# Fitting a minibinder to GldH

How can a small helical protein cover a surface where aromatic rings lie beside charged side chains and exposed backbone? This site on the gliding motility lipoprotein GldH, from a Bacteroidota bacterium, asks a binder to bury nonpolar groups while supplying partners for polar ones.

Target sequence: MAAKTSALLCLICWACSSPGQRLLEKRFEREEWIFPDTVWGEWKLESPLPCQDLQLQIDLSEAYPWRNLYVQLLVYPPEGPVQSSRLQLVFTDSLGNWYSENRKFRTFVARGVAFASAGRYRIGLLPYIRQDTVRGVRRVALYSRPCTPE

Starting binder, 94 residues: GKTILDVELNGKKFRYESDDPRKVEIFKFAVDEYKKLSKKKKFDPNDIEFEKELNKIFLKVKKYVNKKFPDLDDEAYADLFDAIRAVAKAANSN

Predicted structure:
Amino acid sequence: MAAKTSALLCLICWACSSPGQRLLEKRFEREEWIFPDTVWGEWKLESPLPCQDLQLQIDLSEAYPWRNLYVQLLVYPPEGPVQSSRLQLVFTDSLGNWYSENRKFRTFVARGVAFASAGRYRIGLLPYIRQDTVRGVRRVALYSRPCTPE
Amino acid sequence: GKTILDVELNGKKFRYESDDPRKVEIFKFAVDEYKKLSKKKKFDPNDIEFEKELNKIFLKVKKYVNKKFPDLDDEAYADLFDAIRAVAKAANSN
């Protein structure tokens, strides 16, 4: 009996590393993210969520030529004003060493975010660089999970 | 140092200023394009259709910048888009 309880606790710990609920995702079949093609997702909340951590995922190919990417995150709540945030995704250190050798980046871009109302949220992600076409982007996704209190 | 631009949108006054005169010129271009669009239609800044119309202006701004200021870096570009979005939203809010 004790060993089965211990195994169950281990499985629960592994599930805690989940990025949470997927809010949006797009795979770019030609590896091109073309402005103003906004990646949209919809999230229907049954109740307010007082604390969420948002994780952005981006997969790049070898064709991606820059060390960073500016994107805009748009949140259209069920009521009240649209929220917009500029995010800078940084892929290398100051010396140009890539943080991820397989060019798959998973980073928290906002912590402690409140979704204050129940209802339908529209969430968008848009590139914010001078080029109309961002080449070398294979996938973007955004996830929300309950805040970790640590 | 700073270059200053005062604009009026929807009866509201806004001031944009920057140490970089290129940013002020780009901001003026964007406001002028917004004025042309807003004469045809009024928008709710909390409606997703506003986002689509604002992106049409951003496409024109991108073409203008790429032609006239090809050396503008992406941070400066992003700062400009944030400022344009903020003013357009405020101009359409009560």

Nothing here is measured in a lab: the structures and the effects of all edits come from a model's predictions. Each variant edits the running best, initially the starting binder.

## 1. N55Y

What does N55Y do in the binder's helix 2?

Prediction: Modelled binding is about the same. Tyrosine keeps asparagine's contacts with target F35 and P36 and reaches target L126, but binder K62 loses its hydrogen bond to the target's R130 backbone. These changes may offset each other. The edit is not kept.

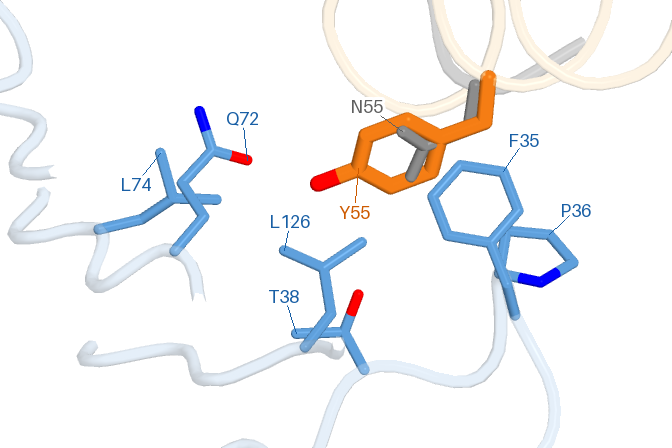
N55Y, with the old side chain gray, the new one orange, and target residues including F35, P36 and L126 blue. These views use one predicted model apiece and draw its polar contacts as dashes; the text follows the consensus of the predictions, so the two can differ.

## 2. N46L

How does the loop edit N46L fare?

Prediction: The variant is far less likely to bind, by the model. Asparagine rests against target P81 and hydrogen-bonds to the target's V82 backbone, whereas leucine only grazes target Y76 and G80. Leucine has no polar group to replace the amide, which probably costs the loop an anchor. N46 stays.

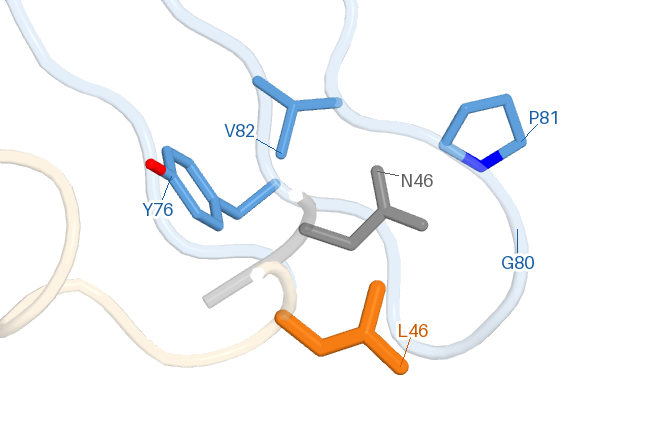
N46L beside target Y76, G80, P81 and V82.

## 3. N55W, K62V and L72W

What follows from combining N55W and K62V in helix 2 with L72W in the next loop?

Prediction: There is a large predicted loss, and all three are dropped. The model cannot place this binder reliably, so its new contacts are unknown. Valine cannot reproduce lysine's salt bridge to target D132 or its hydrogen bonds to the target backbone at I129, R130 and Q131, but either bulky tryptophan could also contribute.

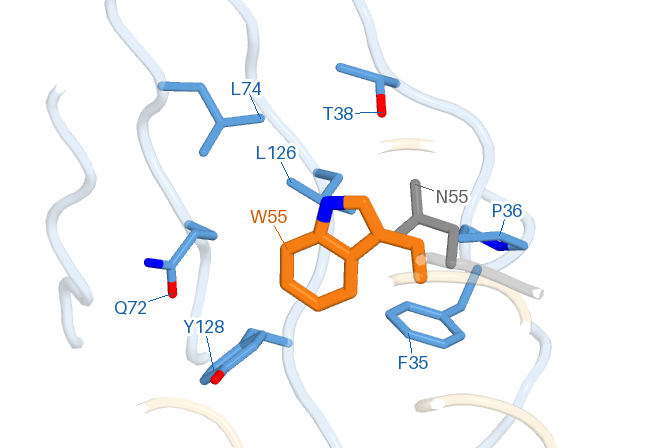
N55W with target residues including F35, P36, L126 and Y128.

## 4. P70L

Does P70L, between helices 2 and 3, change anything?

Prediction: Computed binding holds level. Both residues hydrogen-bond to target R130 through their own backbone, which may explain why the swap is tolerated. The running best keeps proline.

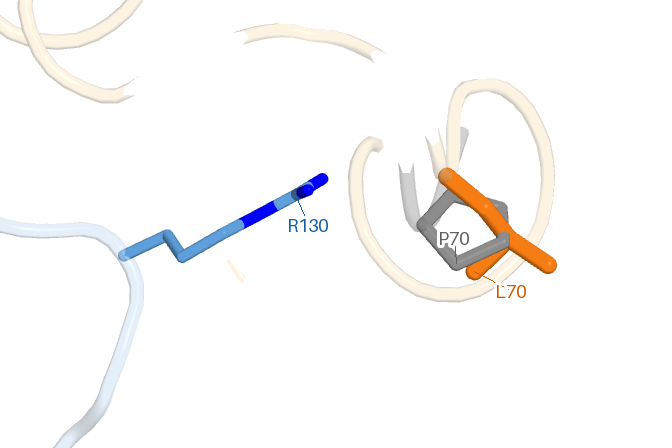
P70L next to target R130.

## 5. F81L

What is the effect of F81L in helix 3?

Prediction: Predicted binding is stronger, and this becomes the running best. Leucine lies against target Y128, as phenylalanine does. Binder F58 now reaches target L126, and binder K62 and V65 meet target R130, although K62 gives up some hydrogen bonds. The smaller hydrophobic side chain may let the helices settle more favorably.

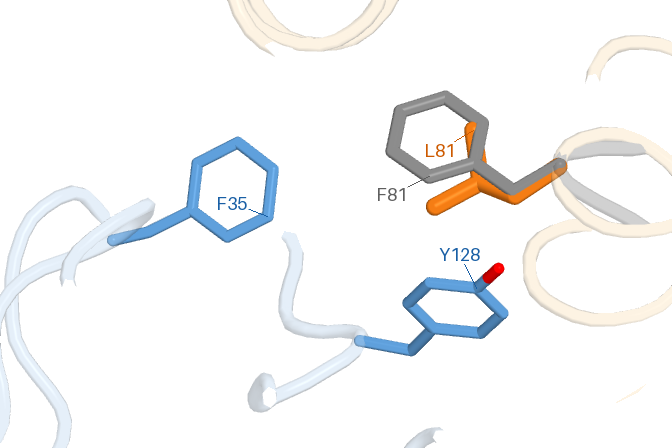
F81L with target F35 and Y128.

## 6. E75L

How does E75L in helix 3 compare?

Prediction: The model sees little difference, so E75 remains. Either side chain touches target Y70, suggesting that this contact does not need a charge. A new hydrogen bond from the binder's A78 backbone to target R86 brings no evident benefit.

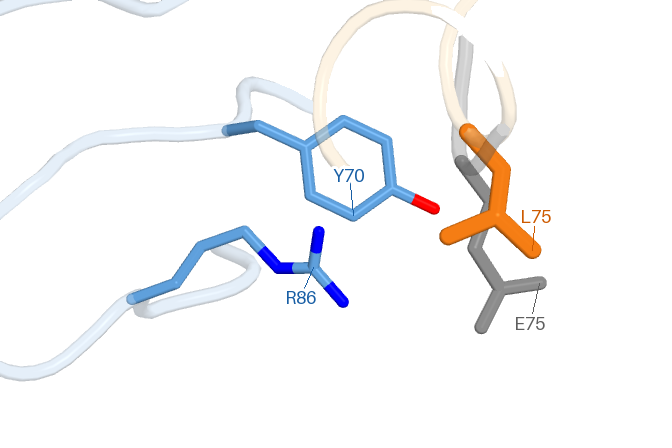
E75L beside target Y70 and R86.

## 7. F58V

What happens with F58V in helix 2?

Prediction: The edit is predicted to stabilize the complex and is carried forward. Valine retains contact with target F35 but not L126. Binder K62 gains hydrogen bonds to the target backbone at I129 and Q131, while binder R85 loses its bond to target Y128. Removing the ring may help helix 2 align with the target loop.

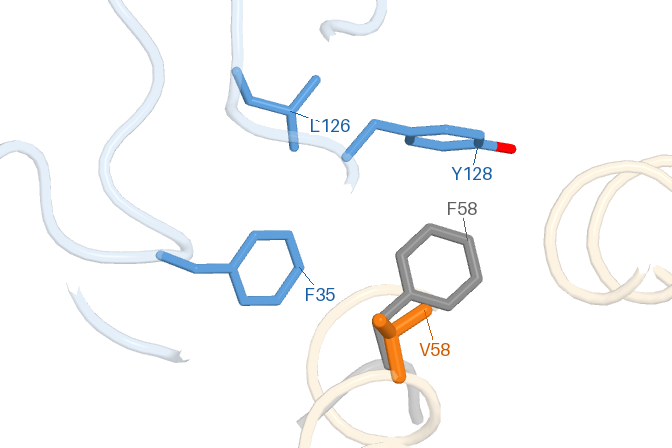
F58V among target F35, L126 and Y128.

## 8. E51Y

Where does E51Y in helix 2 leave the design?

Prediction: Expected binding is essentially unchanged. Glutamate contacts target L74; tyrosine adds target T38, W40 and L126, including a hydrogen bond to T38. The contacts do not explain why this broader footprint yields no gain. The edit is set aside.

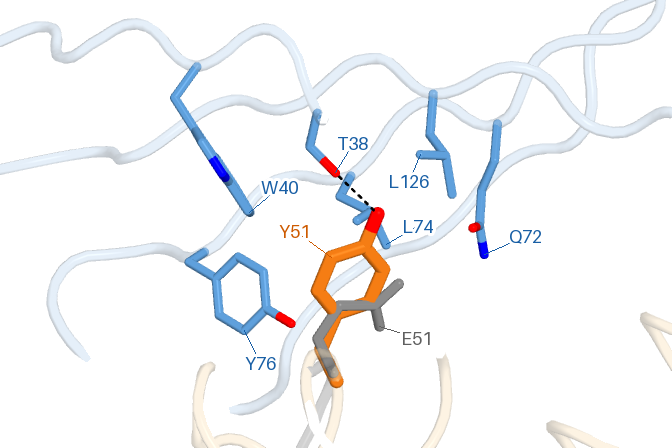
E51Y with target residues including T38, W40, L74 and L126.

## 9. D47E, E51Q and K62Q

What if the loop edit D47E accompanies E51Q and K62Q in helix 2?

Prediction: Together they give a predicted gain, and all three enter the running best. Binder residue 47 still only brushes target Y76, and residue 51 still meets target L74. Binder Q62 loses lysine's contact with target F35 and salt bridge to target D132, yet its amide preserves hydrogen bonds to the target's I129 and Q131 backbone. Binder D74 gains a hydrogen bond to target N68. No single edit can be credited.

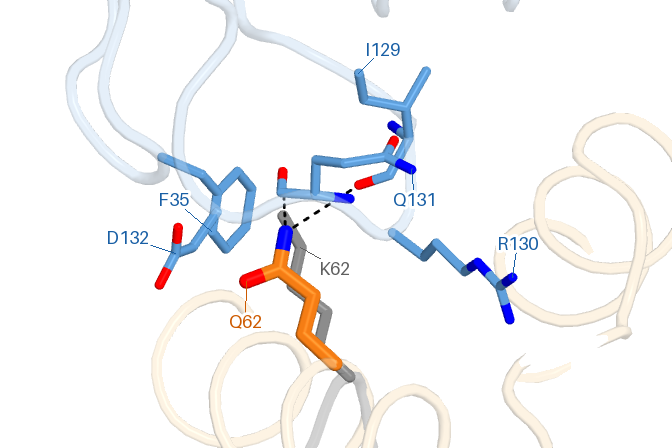
K62Q beside target F35, I129, R130, Q131 and D132.

## 10. P45S, N55M and L59Q

How do P45S in a loop and N55M and L59Q in helix 2 act together?

Prediction: Predicted binding is much weaker, and none is kept. Binder residue 45 remains marginal to target V82. Methionine exchanges target F35 for L126, while glutamine puts a polar amide against target F35 and P36, where leucine meets F35. Burying that amide or loosening the loop by removing proline could be costly, but the effects cannot be separated.

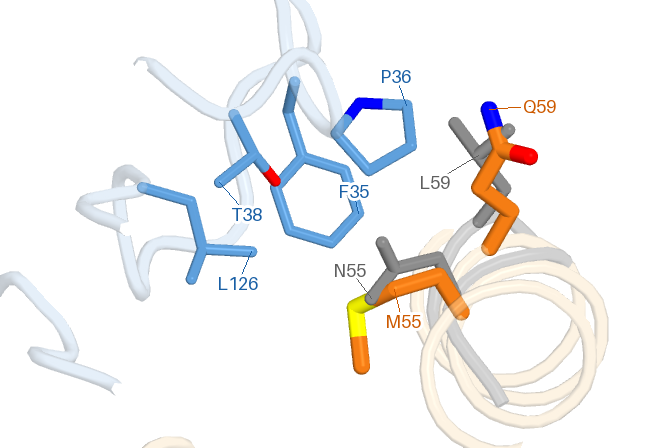
N55M and L59Q with target F35, P36, T38 and L126.

## 11. N46V, Q51Y and L72M

What comes of the loop edits N46V and L72M, plus Q51Y in helix 2?

Prediction: The set is predicted to destabilize the complex greatly and is discarded. Valine touches target G80 and P81 but lacks asparagine's hydrogen bond to target V82. Tyrosine extends from target L74 to Y76 and V82, and methionine preserves the backbone bond to target R130. Variants 2 and 8 make N46V the leading suspect, without isolating it.

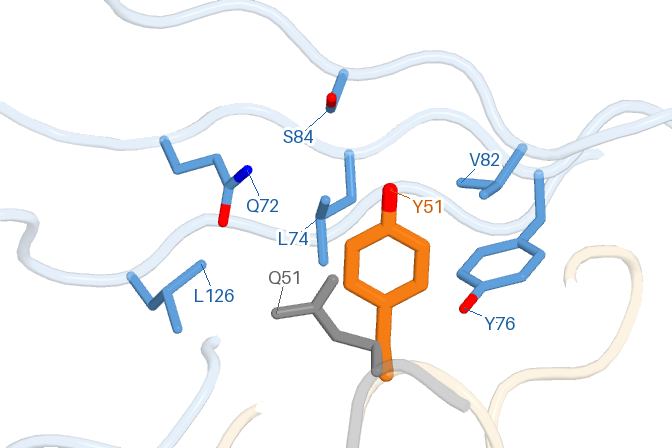
Q51Y with target residues including L74, Y76 and V82.

## 12. R85M

Does R85M in helix 3 make a difference?

Prediction: The variant is about as likely to bind, by the model, and is not adopted. Arginine leans on target Q72, whereas methionine scarcely reaches target Q72 and Y128. Arginine's contact therefore seems to contribute little.

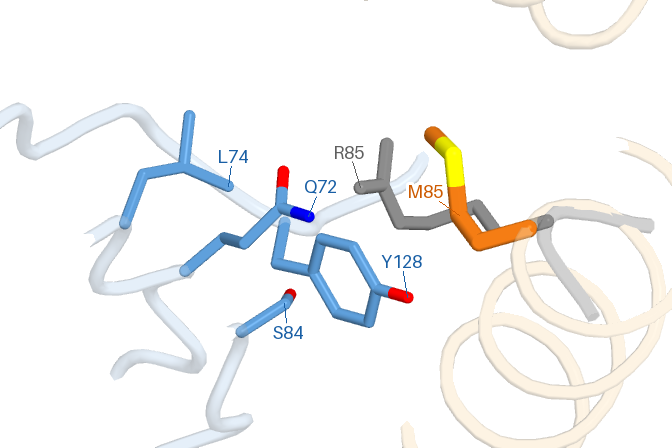
R85M near target Q72, L74, S84 and Y128.

## 13. P70E, D82N and R85M

What results when the loop edit P70E joins D82N and R85M in helix 3?

Prediction: The predicted loss is large, so the running best stands. Binder residue 70 loses its backbone hydrogen bond to target R130. Neutral asparagine bonds to target Q72, forfeiting aspartate's salt bridge to target R86 and hydrogen bonds to target Y128. Methionine again makes scant contact. Since R85M alone is tolerated, D82N, P70E or the combination is probably responsible.

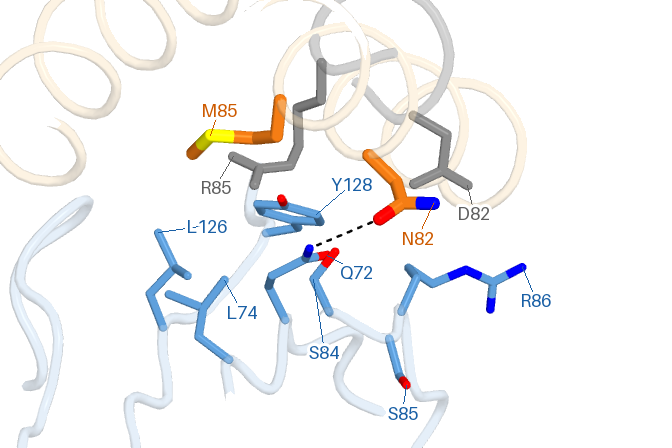
D82N and R85M with target residues including Q72, R86 and Y128.

## 14. Y77F

How does the design respond to Y77F in helix 3?

Prediction: Computed binding is far weaker, and tyrosine stays. Both rings sit against target I129 and R130. Elsewhere, binder N55 loses contact with target F35 and binder Q62 with target D132, while other contacts form. No modelled hydrogen bond involves the tyrosine hydroxyl at the interface, so the contacts leave the size of this loss unexplained.

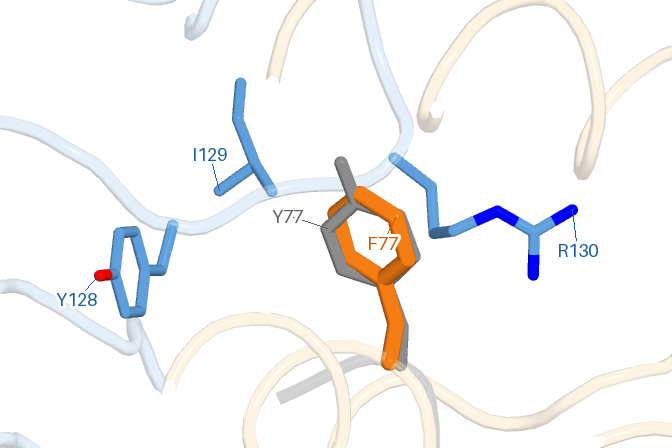
Y77F beside target Y128, I129 and R130.

## 15. A78M

What does A78M do in helix 3?

Prediction: It brings a large predicted loss and is rejected. Methionine has alanine's target neighbors, Y70, R86 and Y128, but the backbone hydrogen bond to target R86 disappears, as does binder D74's bond to target N68. The longer side chain may wedge the helix away.

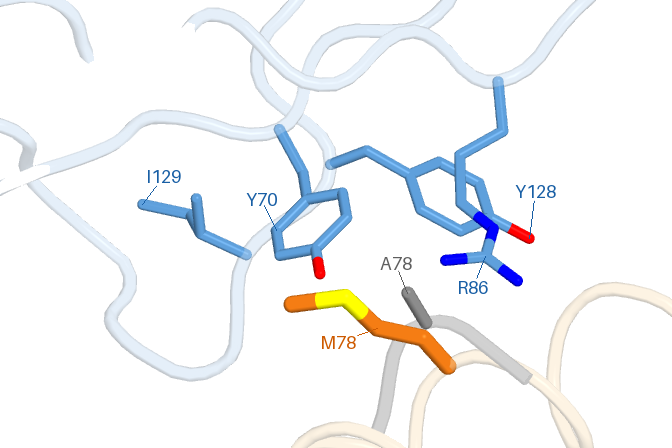
A78M among target Y70, R86, Y128 and I129.

## The resulting design

The overall best carries D47E, E51Q, F58V, K62Q and F81L. Its predicted binding is far stronger than the starting binder's, and its interface is modelled with confidence.

Final sequence: GKTILDVELNGKKFRYESDDPRKVEIFKFAVDEYKKLSKKKKFDPNEIEFQKELNKIVLKVQKYVNKKFPDLDDEAYADLLDAIRAVAKAANSN

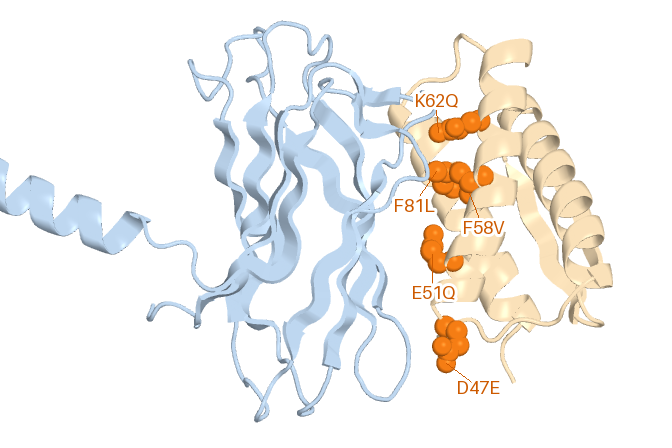
The whole final complex, with the target pale blue, the binder pale orange and side chains that differ from the start as orange spheres.

## What this target wants

The predictions favor modest hydrophobic side chains against the target's aromatic rings: binder V58 against F35, L81 against Y128, and a small A78 among Y70, R86 and Y128. They also prefer tyrosine to phenylalanine at binder position 77.

The favored polar contacts join binder N46 to the target's V82 backbone, binder Q62 to the target's I129 and Q131 backbone, and the acidic binder D79 and D82 to target R86. The binder's loop backbone at 69, 70 and 72 holds target R130. Support for the side chains at 62 and 82 comes only from combined edits, and 79 is untested.

By the model, tyrosine at binder position 51 or 55, leucine at 70 or 75, and methionine at 85 offer no advantage. The predictions argue against a nonpolar residue at 46, bulk at 78, removing the hydroxyl at 77 and, less certainly, neutralizing D82.